Minibinder variants against a bacterial YdhG-like domain-containing protein

A strand tyrosine, offering both an aromatic face and a hydrogen-bonding hydroxyl, marked the site on the target, a bacterial YdhG-like domain-containing protein. All structures and outcomes were computed, and nothing was measured in a laboratory.

Target sequence: MATAKKAPVTSPTGASVEDFLAAVPDARRQADARTLCALMTEVTGEQPVMWGPSIVGFGSYHYRYASGHEGDAPRAAFSPRKPHLVVYLVGDFETRHATAVAKLGPHTAGKGCLYLKRLDGIDIGVLRELIERTYRVAKGIDKANSD

Starting 73-residue binder: GPDNFSDEELKELAKKAIASKDPKEGIREAARKVGSFKVLKRLVSALSKESGSDMSVIARIIEGDPKNEKFAQ

A model of the two together, with the target as the first chain:
């Protein structure tokens, strides 16, 4: 039995996404966050839910590793942080999607996430593809761990 | 940059964090010790490898830390 680790924030909270979005103080970031929320809703077919205090997530997947670590995570997610929108992407997207990321528009790539200052200048079609891919990868992980 | 962590040092930071009593807090403490985004990316990779968790899980833990907000941006 794997009891050595507490899972990170692994489940949705009961907090209102609309209340969270409405509380984003910068009007431009709030507008971009709402646009991103709508995009992710459309692409994933999932309703947005809060995961922790500042992360809006879409869907869930269960992960289980040989190390004994397991938990749940959203299949796609974002956080409207200062000064960037953070988009969380499952898998090594920098390596596997380098061509798409190169065409995205202004961004900084982290490990497991993208930082977007504004959606203005972002190729929404490319962003949609990245969201579709993270959702599909996470679904595969979830399916593998459900049997 | 100002952070001169070797790969071996980052691996040891990751091992300590994941073996700690509270791995979530251990991850956050490790991230607070690095000062540049470049080194943070290497640390996230090391934490992911050590824990077996996807890098996006590690990133969410670090970015959810109020004390480490500067590296989540």
């Amino acid at each position: 039995m794997a009891t050595a680790k507490k899972a990170p924030v692994t489940s949705p909270t009961g907090a209102s996404v609309e209340d969270f979005l409405a509380a984003v103080p910068d009007a431009r970031r709030q507008a971009d966050a709402r646009t991103l929320c709508a995009l992710m809703t459309e692409v994933t077919g999932e309703q947005p839910v809060m995961w922790g205090p500042s992360i809006v997530g879409f869907g869930s997947y269960h992960y289980r590793y040989a190390s004994g670590h397991e938990g749940d995570a959203p299949r796609a997610a974002f956080s409207p942080r200062k000064p960037h929108l953070v988009v969380y992407l499952v898998g090594d997207f920098e390596t596997r999607h380098a061509t798409a990321v190169a065409k995205l528009g202004p961004h900084t790539a982290g490990k497991g996430c993208l930082y977007l200052k504004r959606l203005d200048g972002i190729d929404i079609g490319v962003l949609r593809e990245l969201i579709e891919r993270t959702y599909r990868v996470a679904k595969g992980i979830d399916k593998a761990n459900s049997d | 940059g100002p952070d001169n962590f070797s790969d071996e040092e980052l691996k040891e930071l990751a091992k300590k964090a994941i073996a700690s009593k509270d791995p979530k807090e251990g991850i956050r403490e490790a991230a607070r010790k690095v000062g540049s985004f470049k080194v943070l990316k290497r640390l996230v990779s090391a934490l992911s490898k050590e824990s077996g968790s996807d890098m996006s899980v590690i990133a969410r833990i670090i970015e959810g830390d109020p004390k480490n907000e500067k590296f989540a941006q």

That tyrosine, target Tyr88, met Arg60 and Glu63 of binder helix 4, while binder helix 3 lay against the target loop from Thr108 to Lys111. Each variant was made from, and compared with, the best design so far, called the template. Below, residues belong to the binder unless marked as the target's.

(1) Serine in place of Met55, alanine in place of Glu63 and aspartate in place of Glu69 decreased predicted affinity. In helix 4, Met55 had rested against target Asp92 and Lys111, and Glu63 had hydrogen-bonded to target Tyr88 and Tyr115; loop residue Glu69 had no steady partner. The variant could not be placed reliably, possibly because the shorter helix side chains gave up those contacts.

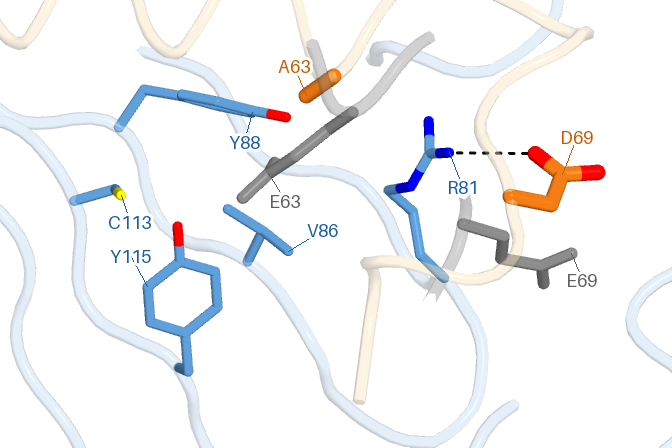
Alanine in place of Glu63 and aspartate in place of Glu69, with old side chains gray, new ones orange, and target Arg81, Tyr88 and Tyr115 blue. The close-ups each come from a single predicted structure, whose polar contacts are dashed; the text goes by what most predictions agree on, which may be fewer bonds.

(2) With tryptophan in place of Phe71, the modelled interface deteriorated. This loop phenylalanine had only grazed target Tyr115. The larger ring may have been hard to accommodate, but no dependable binding position emerged to show it.

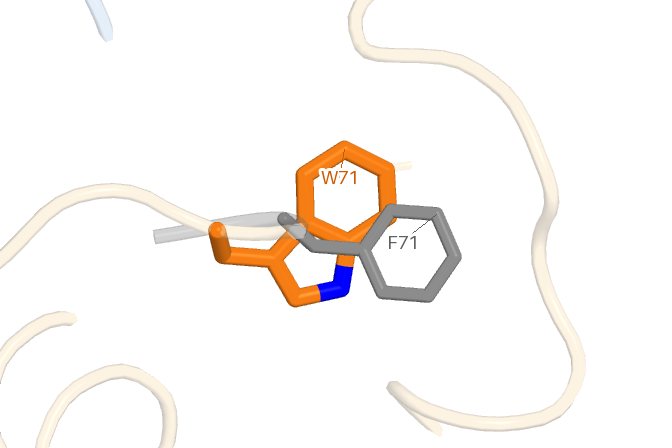
Tryptophan in place of Phe71, overlaid on the template's pose, with no target residue close enough to draw.

(3) Aspartate in place of Glu69, alone, left predicted affinity about the same. Neither acid held a lasting target contact, although Glu63 gained a salt bridge to target Arg81. The loss in variant 1 therefore probably came from its other edits. The template was retained.

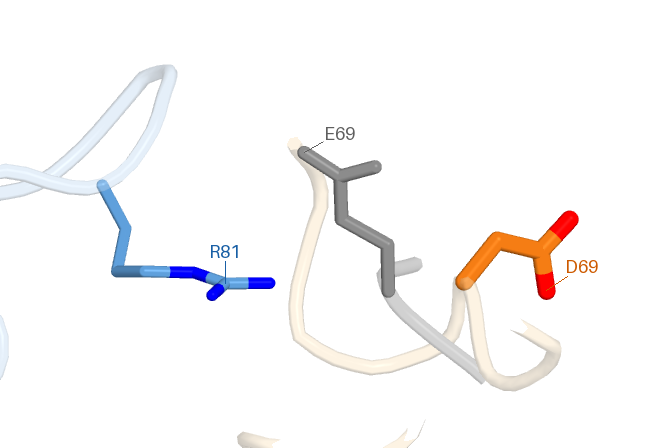
Aspartate in place of Glu69, with target Arg81.

(4) Aspartate in place of Lys41, phenylalanine in place of Ile61 and leucine in place of Glu63 together made little difference to predicted affinity. In helix 3, Asp41 lacked the lysine's salt bridge to target Glu94 but hydrogen-bonded to the backbone of target Lys111. Phe61 brushed target Thr10 and Tyr63, while Leu63 lay against target Tyr88 without the glutamate's side-chain hydrogen bonds. None of the edits was kept.

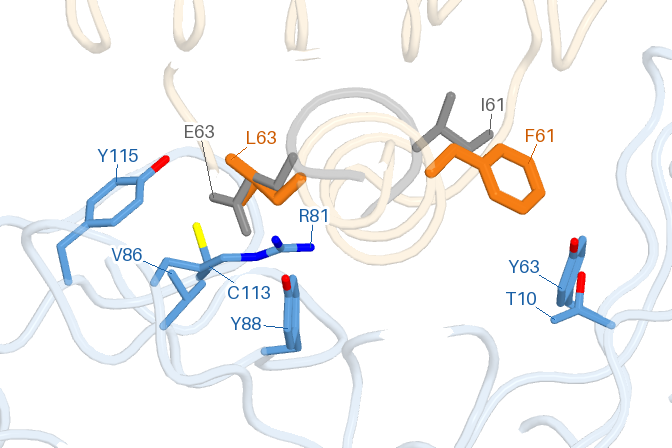
Leucine in place of Glu63 and phenylalanine in place of Ile61, with target Thr10, Tyr63, Arg81 and Tyr88.

(5) Phenylalanine in place of Ile61, by itself, was expected to give a weaker binder. Ile61, in helix 4, had made no steady target contact, and the variant's placement was uncertain, so contacts did not explain the result.

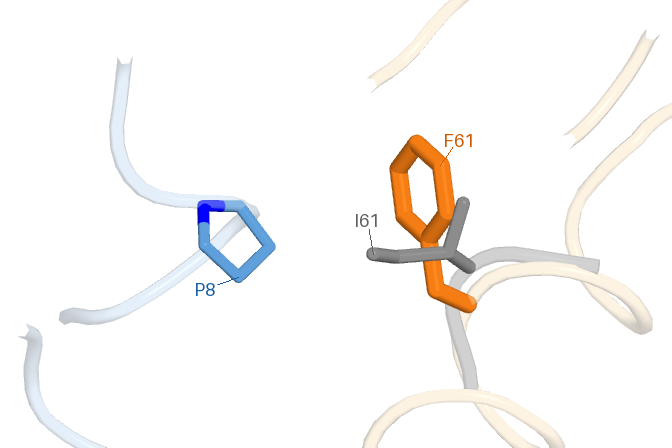
Phenylalanine in place of Ile61, overlaid on the template's pose, with target Pro8.

(6) Glutamate in place of Met55 decreased predicted affinity. Methionine had lain against target Asp92 and Lys111, and the variant had no well-defined position. A negative charge so near the target aspartate may have been repelled.

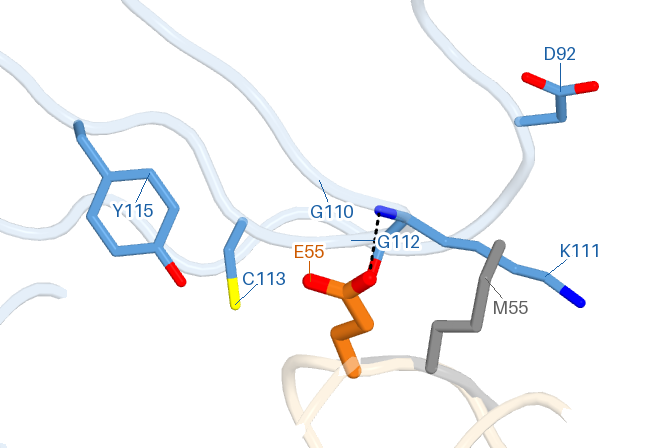
Glutamate in place of Met55, with target Asp92, Lys111 and Gly112.

(7) Arginine in place of Ser51, in helix 3, caused the modelled interface to deteriorate. Serine had lightly touched target Tyr65. A long, charged side chain may have fitted poorly there, though the complex was too uncertain to tell.

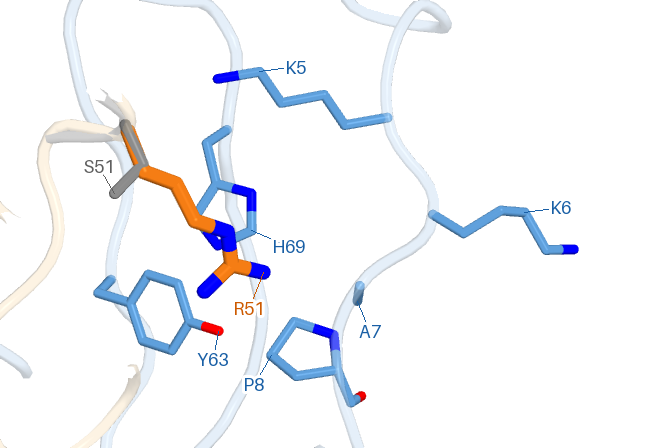
Arginine in place of Ser51, overlaid on the template's pose, with target Lys6, Pro8, Tyr63 and His69.

(8) With leucine in place of Glu63 as the only edit, predicted affinity decreased. Leucine could not reproduce the hydrogen bonds to target Tyr88 and Tyr115, and no reliable arrangement was found. Its tolerance in variant 4 apparently depended on the accompanying edits.

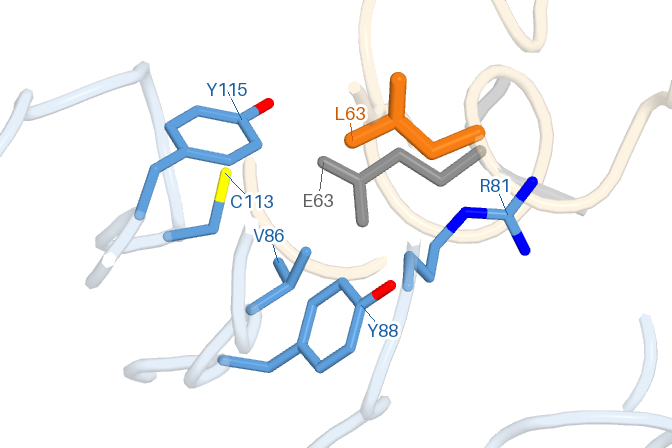
Leucine in place of Glu63, overlaid on the template's pose, with target Arg81, Tyr88 and Tyr115.

(9) The variant with tryptophan in place of Gly52 was expected to be a weaker binder. The glycine, between helices 3 and 4, had no steady target partner, and the tryptophan's contacts could not be assigned. The turn may have needed glycine's small size or backbone freedom.

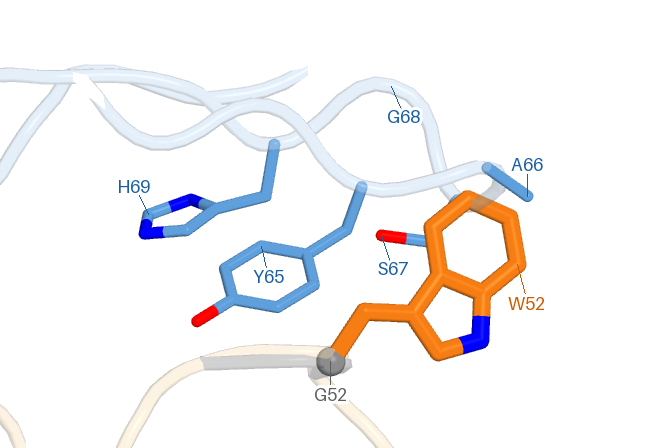
Tryptophan in place of Gly52, overlaid on the template's pose, with target Tyr65, Ala66 and His69.

(10) Glutamate in place of Lys24, in helix 2, increased predicted affinity greatly. Where lysine had only skimmed target Val9, glutamate packed against target Pro8 and hydrogen-bonded to target Thr10 and the backbone of target Val9. A carboxylate can accept hydrogen bonds that lysine cannot, which plausibly suited this loop. Ala59 also settled against target Tyr88, Gly112 and Cys113, although Lys41 and Glu63 each lost a hydrogen bond. This variant became the template.

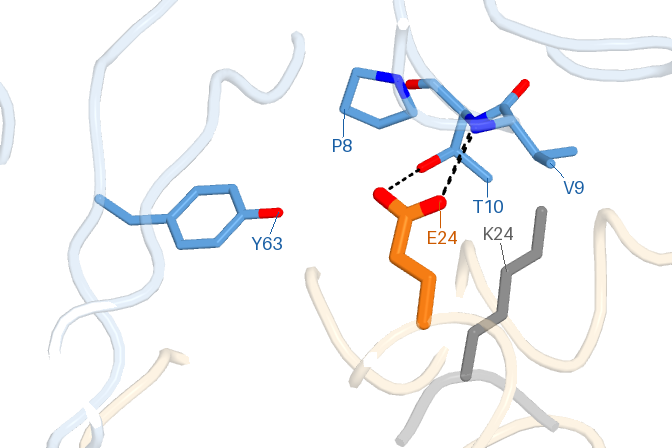
Glutamate in place of Lys24, with target Pro8, Val9 and Thr10.

(11) With tyrosine in place of Leu40, in helix 3, the modelled interface deteriorated. Leucine had made no steady target contact, and tyrosine only just reached target Tyr115. Meanwhile Glu24 lost contact with target Pro8, and Ala59 with target Gly112 and Cys113, suggesting that the ring shifted how the binder sat.

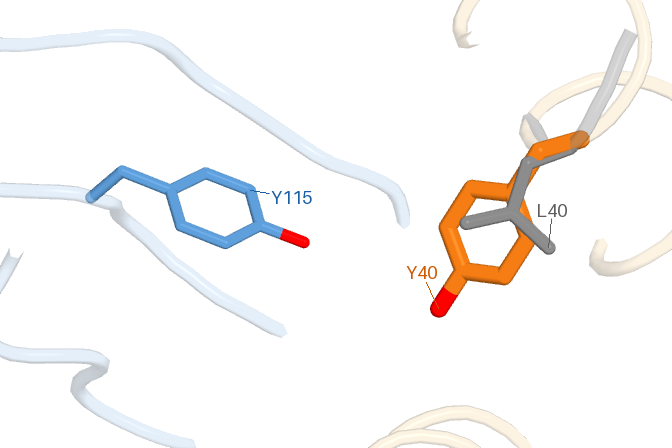
Tyrosine in place of Leu40, with target Tyr115.

(12) Tyrosine in place of Leu40, combined with valines in place of Ser53 and Gly64, increased predicted affinity. Loop residue Val53 kept the serine's contact with target Tyr65 and added target Tyr63. In helix 4, Val64 traded the glycine's backbone hydrogen bond to target Ser54 for packing against target Val9 and Pro53. Tyr40 still only grazed target Tyr115 and had been unfavorable alone, so added nonpolar contact from one or both valines was the likely benefit. All three edits were carried forward.

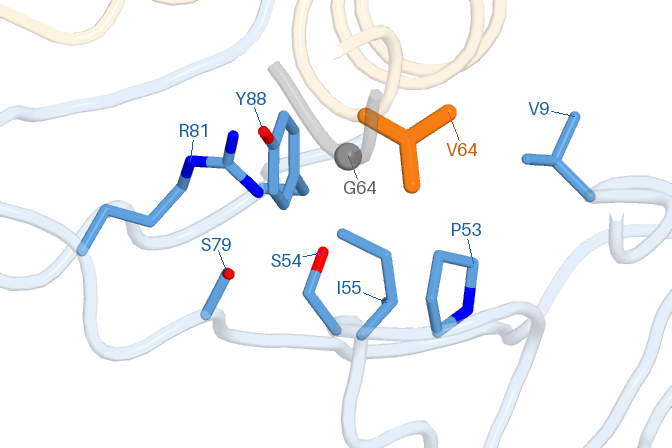
Valine in place of Gly64, with target Val9, Pro53, Ser54 and Ile55.

(13) Methionine in place of Glu24 was expected to make the binder weaker. In this template, glutamate made only glancing contact with target Val9, Thr10, Tyr63 and Tyr65, and methionine kept just that with target Val9 and Tyr65. Elsewhere, Arg60 parted from target Ala73 and Val64 from target Val9. Together with variant 10, this suggested a preference for an acid here.

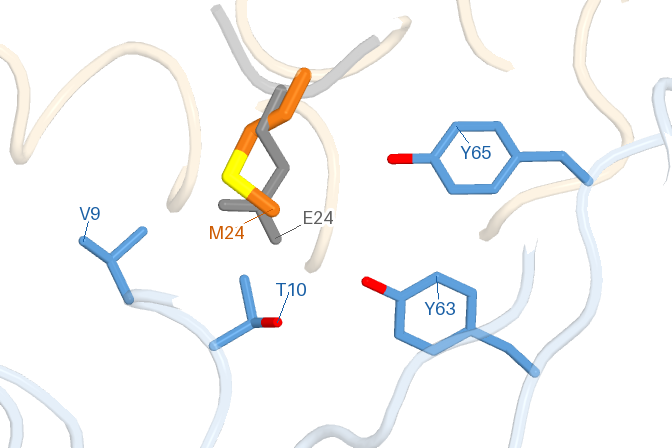
Methionine in place of Glu24, with target Val9, Thr10, Tyr63 and Tyr65.

(14) Isoleucine in place of Asp54, with glutamates in place of Val57 and Ala72, decreased predicted affinity sharply. Loop residue Asp54 had touched target Val90 and hydrogen-bonded to the backbone of target Gly91, while Val57 had leaned on target Tyr63 and Ala72 on target Arg81. The variant had no trustworthy placement. A lost hydrogen bond or a charge at a nonpolar contact could have contributed, but the edits were not separated.

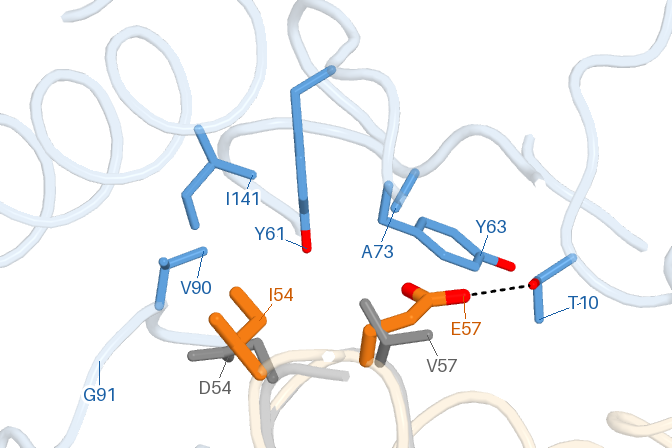
Glutamate in place of Val57 and isoleucine in place of Asp54, with target Tyr63, Val90 and Gly91.

(15) With tyrosine in place of Phe37, arginine in place of Tyr40 and glutamate in place of Asp54, the modelled interface deteriorated markedly. Tyr37, in helix 3, stayed against target Tyr115 but exchanged contact with target Thr108 for a hydrogen bond to the backbone of target Ala109. Arg40 found no steady partner, Glu54 kept the aspartate's contacts, and Glu63 stopped packing against target Tyr115. These modest changes did not explain so large a loss.

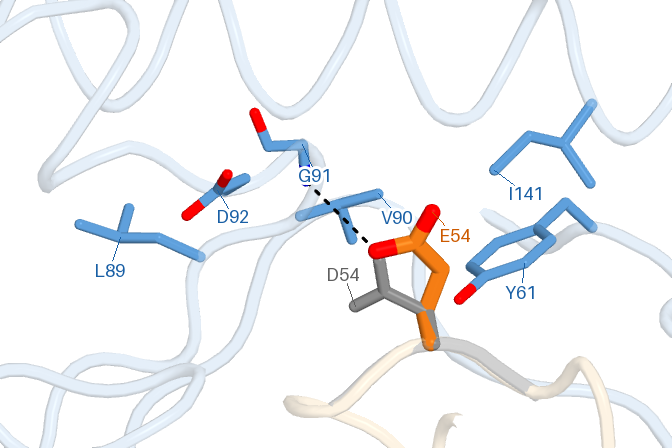
Glutamate in place of Asp54, with target Val90, Gly91 and Asp92.

(16) Proline in place of Val57 was expected to yield a much weaker binder. Valine had packed against target Tyr63, and the variant could not be positioned with confidence. Lacking a backbone amide hydrogen, proline probably distorted helix 4 at this point.

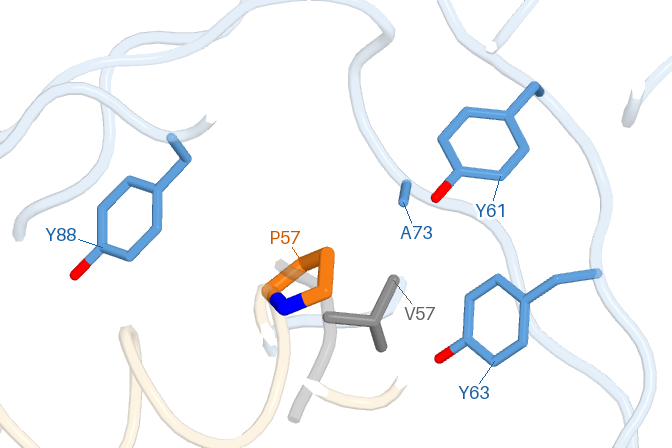
Proline in place of Val57, overlaid on the template's pose, with target Tyr61, Tyr63 and Tyr88.

(17) Proline in place of Met55 left predicted affinity essentially unchanged. It kept the contact with target Lys111 and lost that with target Asp92. Position 55 began helix 4, where proline is usually tolerated, and unlike glutamate it brought no charge, which may explain the result. The template kept methionine.

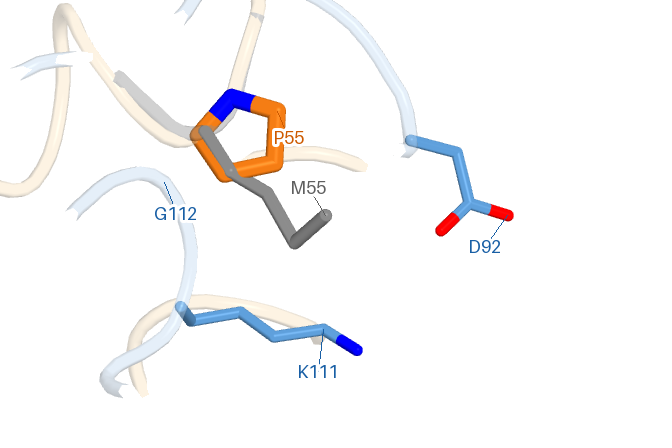
Proline in place of Met55, with target Asp92, Lys111 and Gly112.

(18) With isoleucine in place of Glu63, the modelled interface improved. The hydrogen bonds to target Tyr88 and Tyr115 disappeared, but isoleucine kept the backbone hydrogen bond to target Arg81 and packed against target Arg81 and Tyr88. The backbone of Lys21 also gained a hydrogen bond to target His69. Since leucine alone had been unfavorable in the starting design, the gain probably reflected isoleucine's shape or the changed template more than nonpolar character as such. The edit was kept.

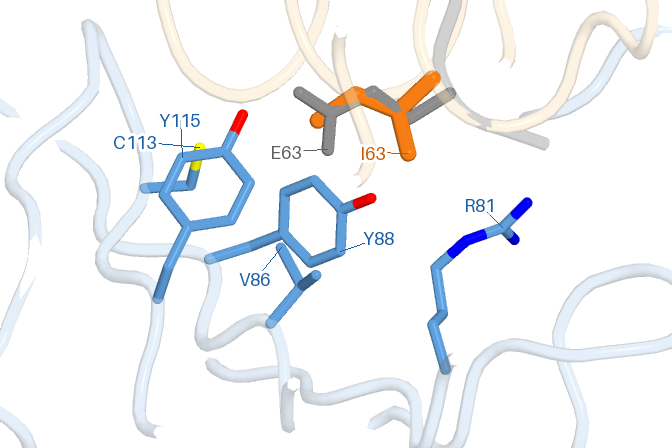
Isoleucine in place of Glu63, with target Arg81, Tyr88 and Tyr115.

(19) Glutamine in place of Asp54 brought a large decrease in predicted affinity. It still touched target Val90 and reached target Ile141, but lost the hydrogen bond to the backbone of target Gly91. Ile63 also stopped packing against target Arg81. The short, charged aspartate seemed better matched to this target loop, and was retained.

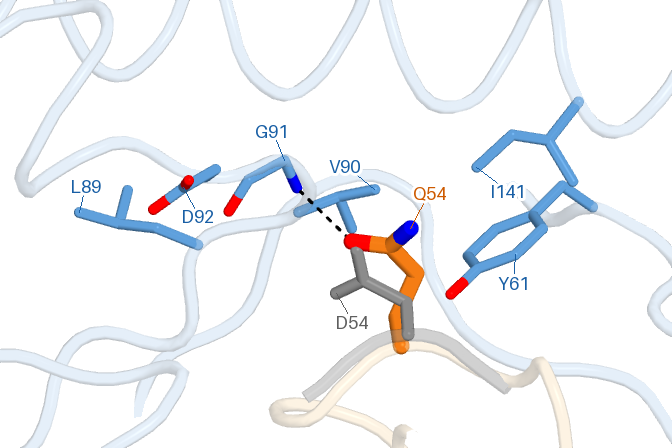
Glutamine in place of Asp54, with target Val90, Gly91 and Ile141.

The best design overall was variant 18, which had a confidently modelled interface and was expected to be a much stronger binder than the start. It carried glutamate in place of Lys24, tyrosine in place of Leu40, valines in place of Ser53 and Gly64, and isoleucine in place of Glu63.

Final sequence: GPDNFSDEELKELAKKAIASKDPEEGIREAARKVGSFKVYKRLVSALSKESGVDMSVIARIIIVDPKNEKFAQ

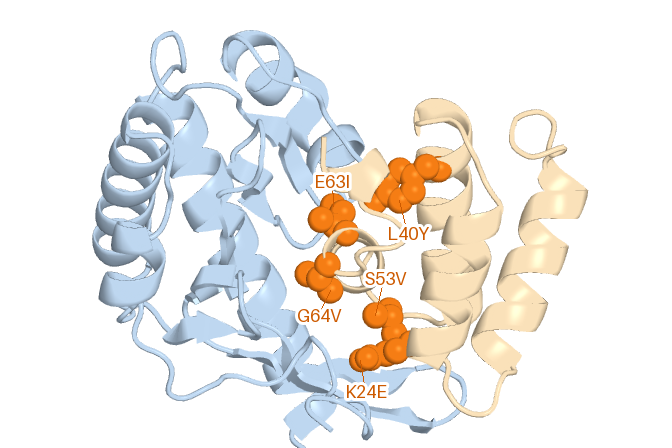
The whole final complex, with the target pale blue, the binder pale orange and side chains that differ from the start as orange spheres.

Against this target, the predictions favored compact nonpolar side chains in and just before helix 4: Val53 and Val57 against target Tyr63, Ile63 against target Arg81 and Tyr88, and Val64 against target Val9 and Ile55. The valines at 53 and 64 were assessed only as part of a group. Arg60 spanned target Ile55, Ala73, Pro74 and Tyr88 but was never varied, while Phe37, Lys41 and Val44 held helix 3 against the target loop around Lys111.

The predictions also favored two acids. Aspartate at 54 met the backbone of target Gly91, and every variant replacing it fared far worse, though only glutamine was tried alone. Glutamate at 24 outperformed lysine and methionine, despite holding no firm contact in the final model. Position 55 accepted uncharged methionine or proline. The models argued against glutamate at 55, proline within helix 4 at 57, and the bulkier side chains tried singly at 51, 52, 61 and 71. Outcomes at 40, 61 and 63 varied with the accompanying edits, so preferences there may not transfer between templates.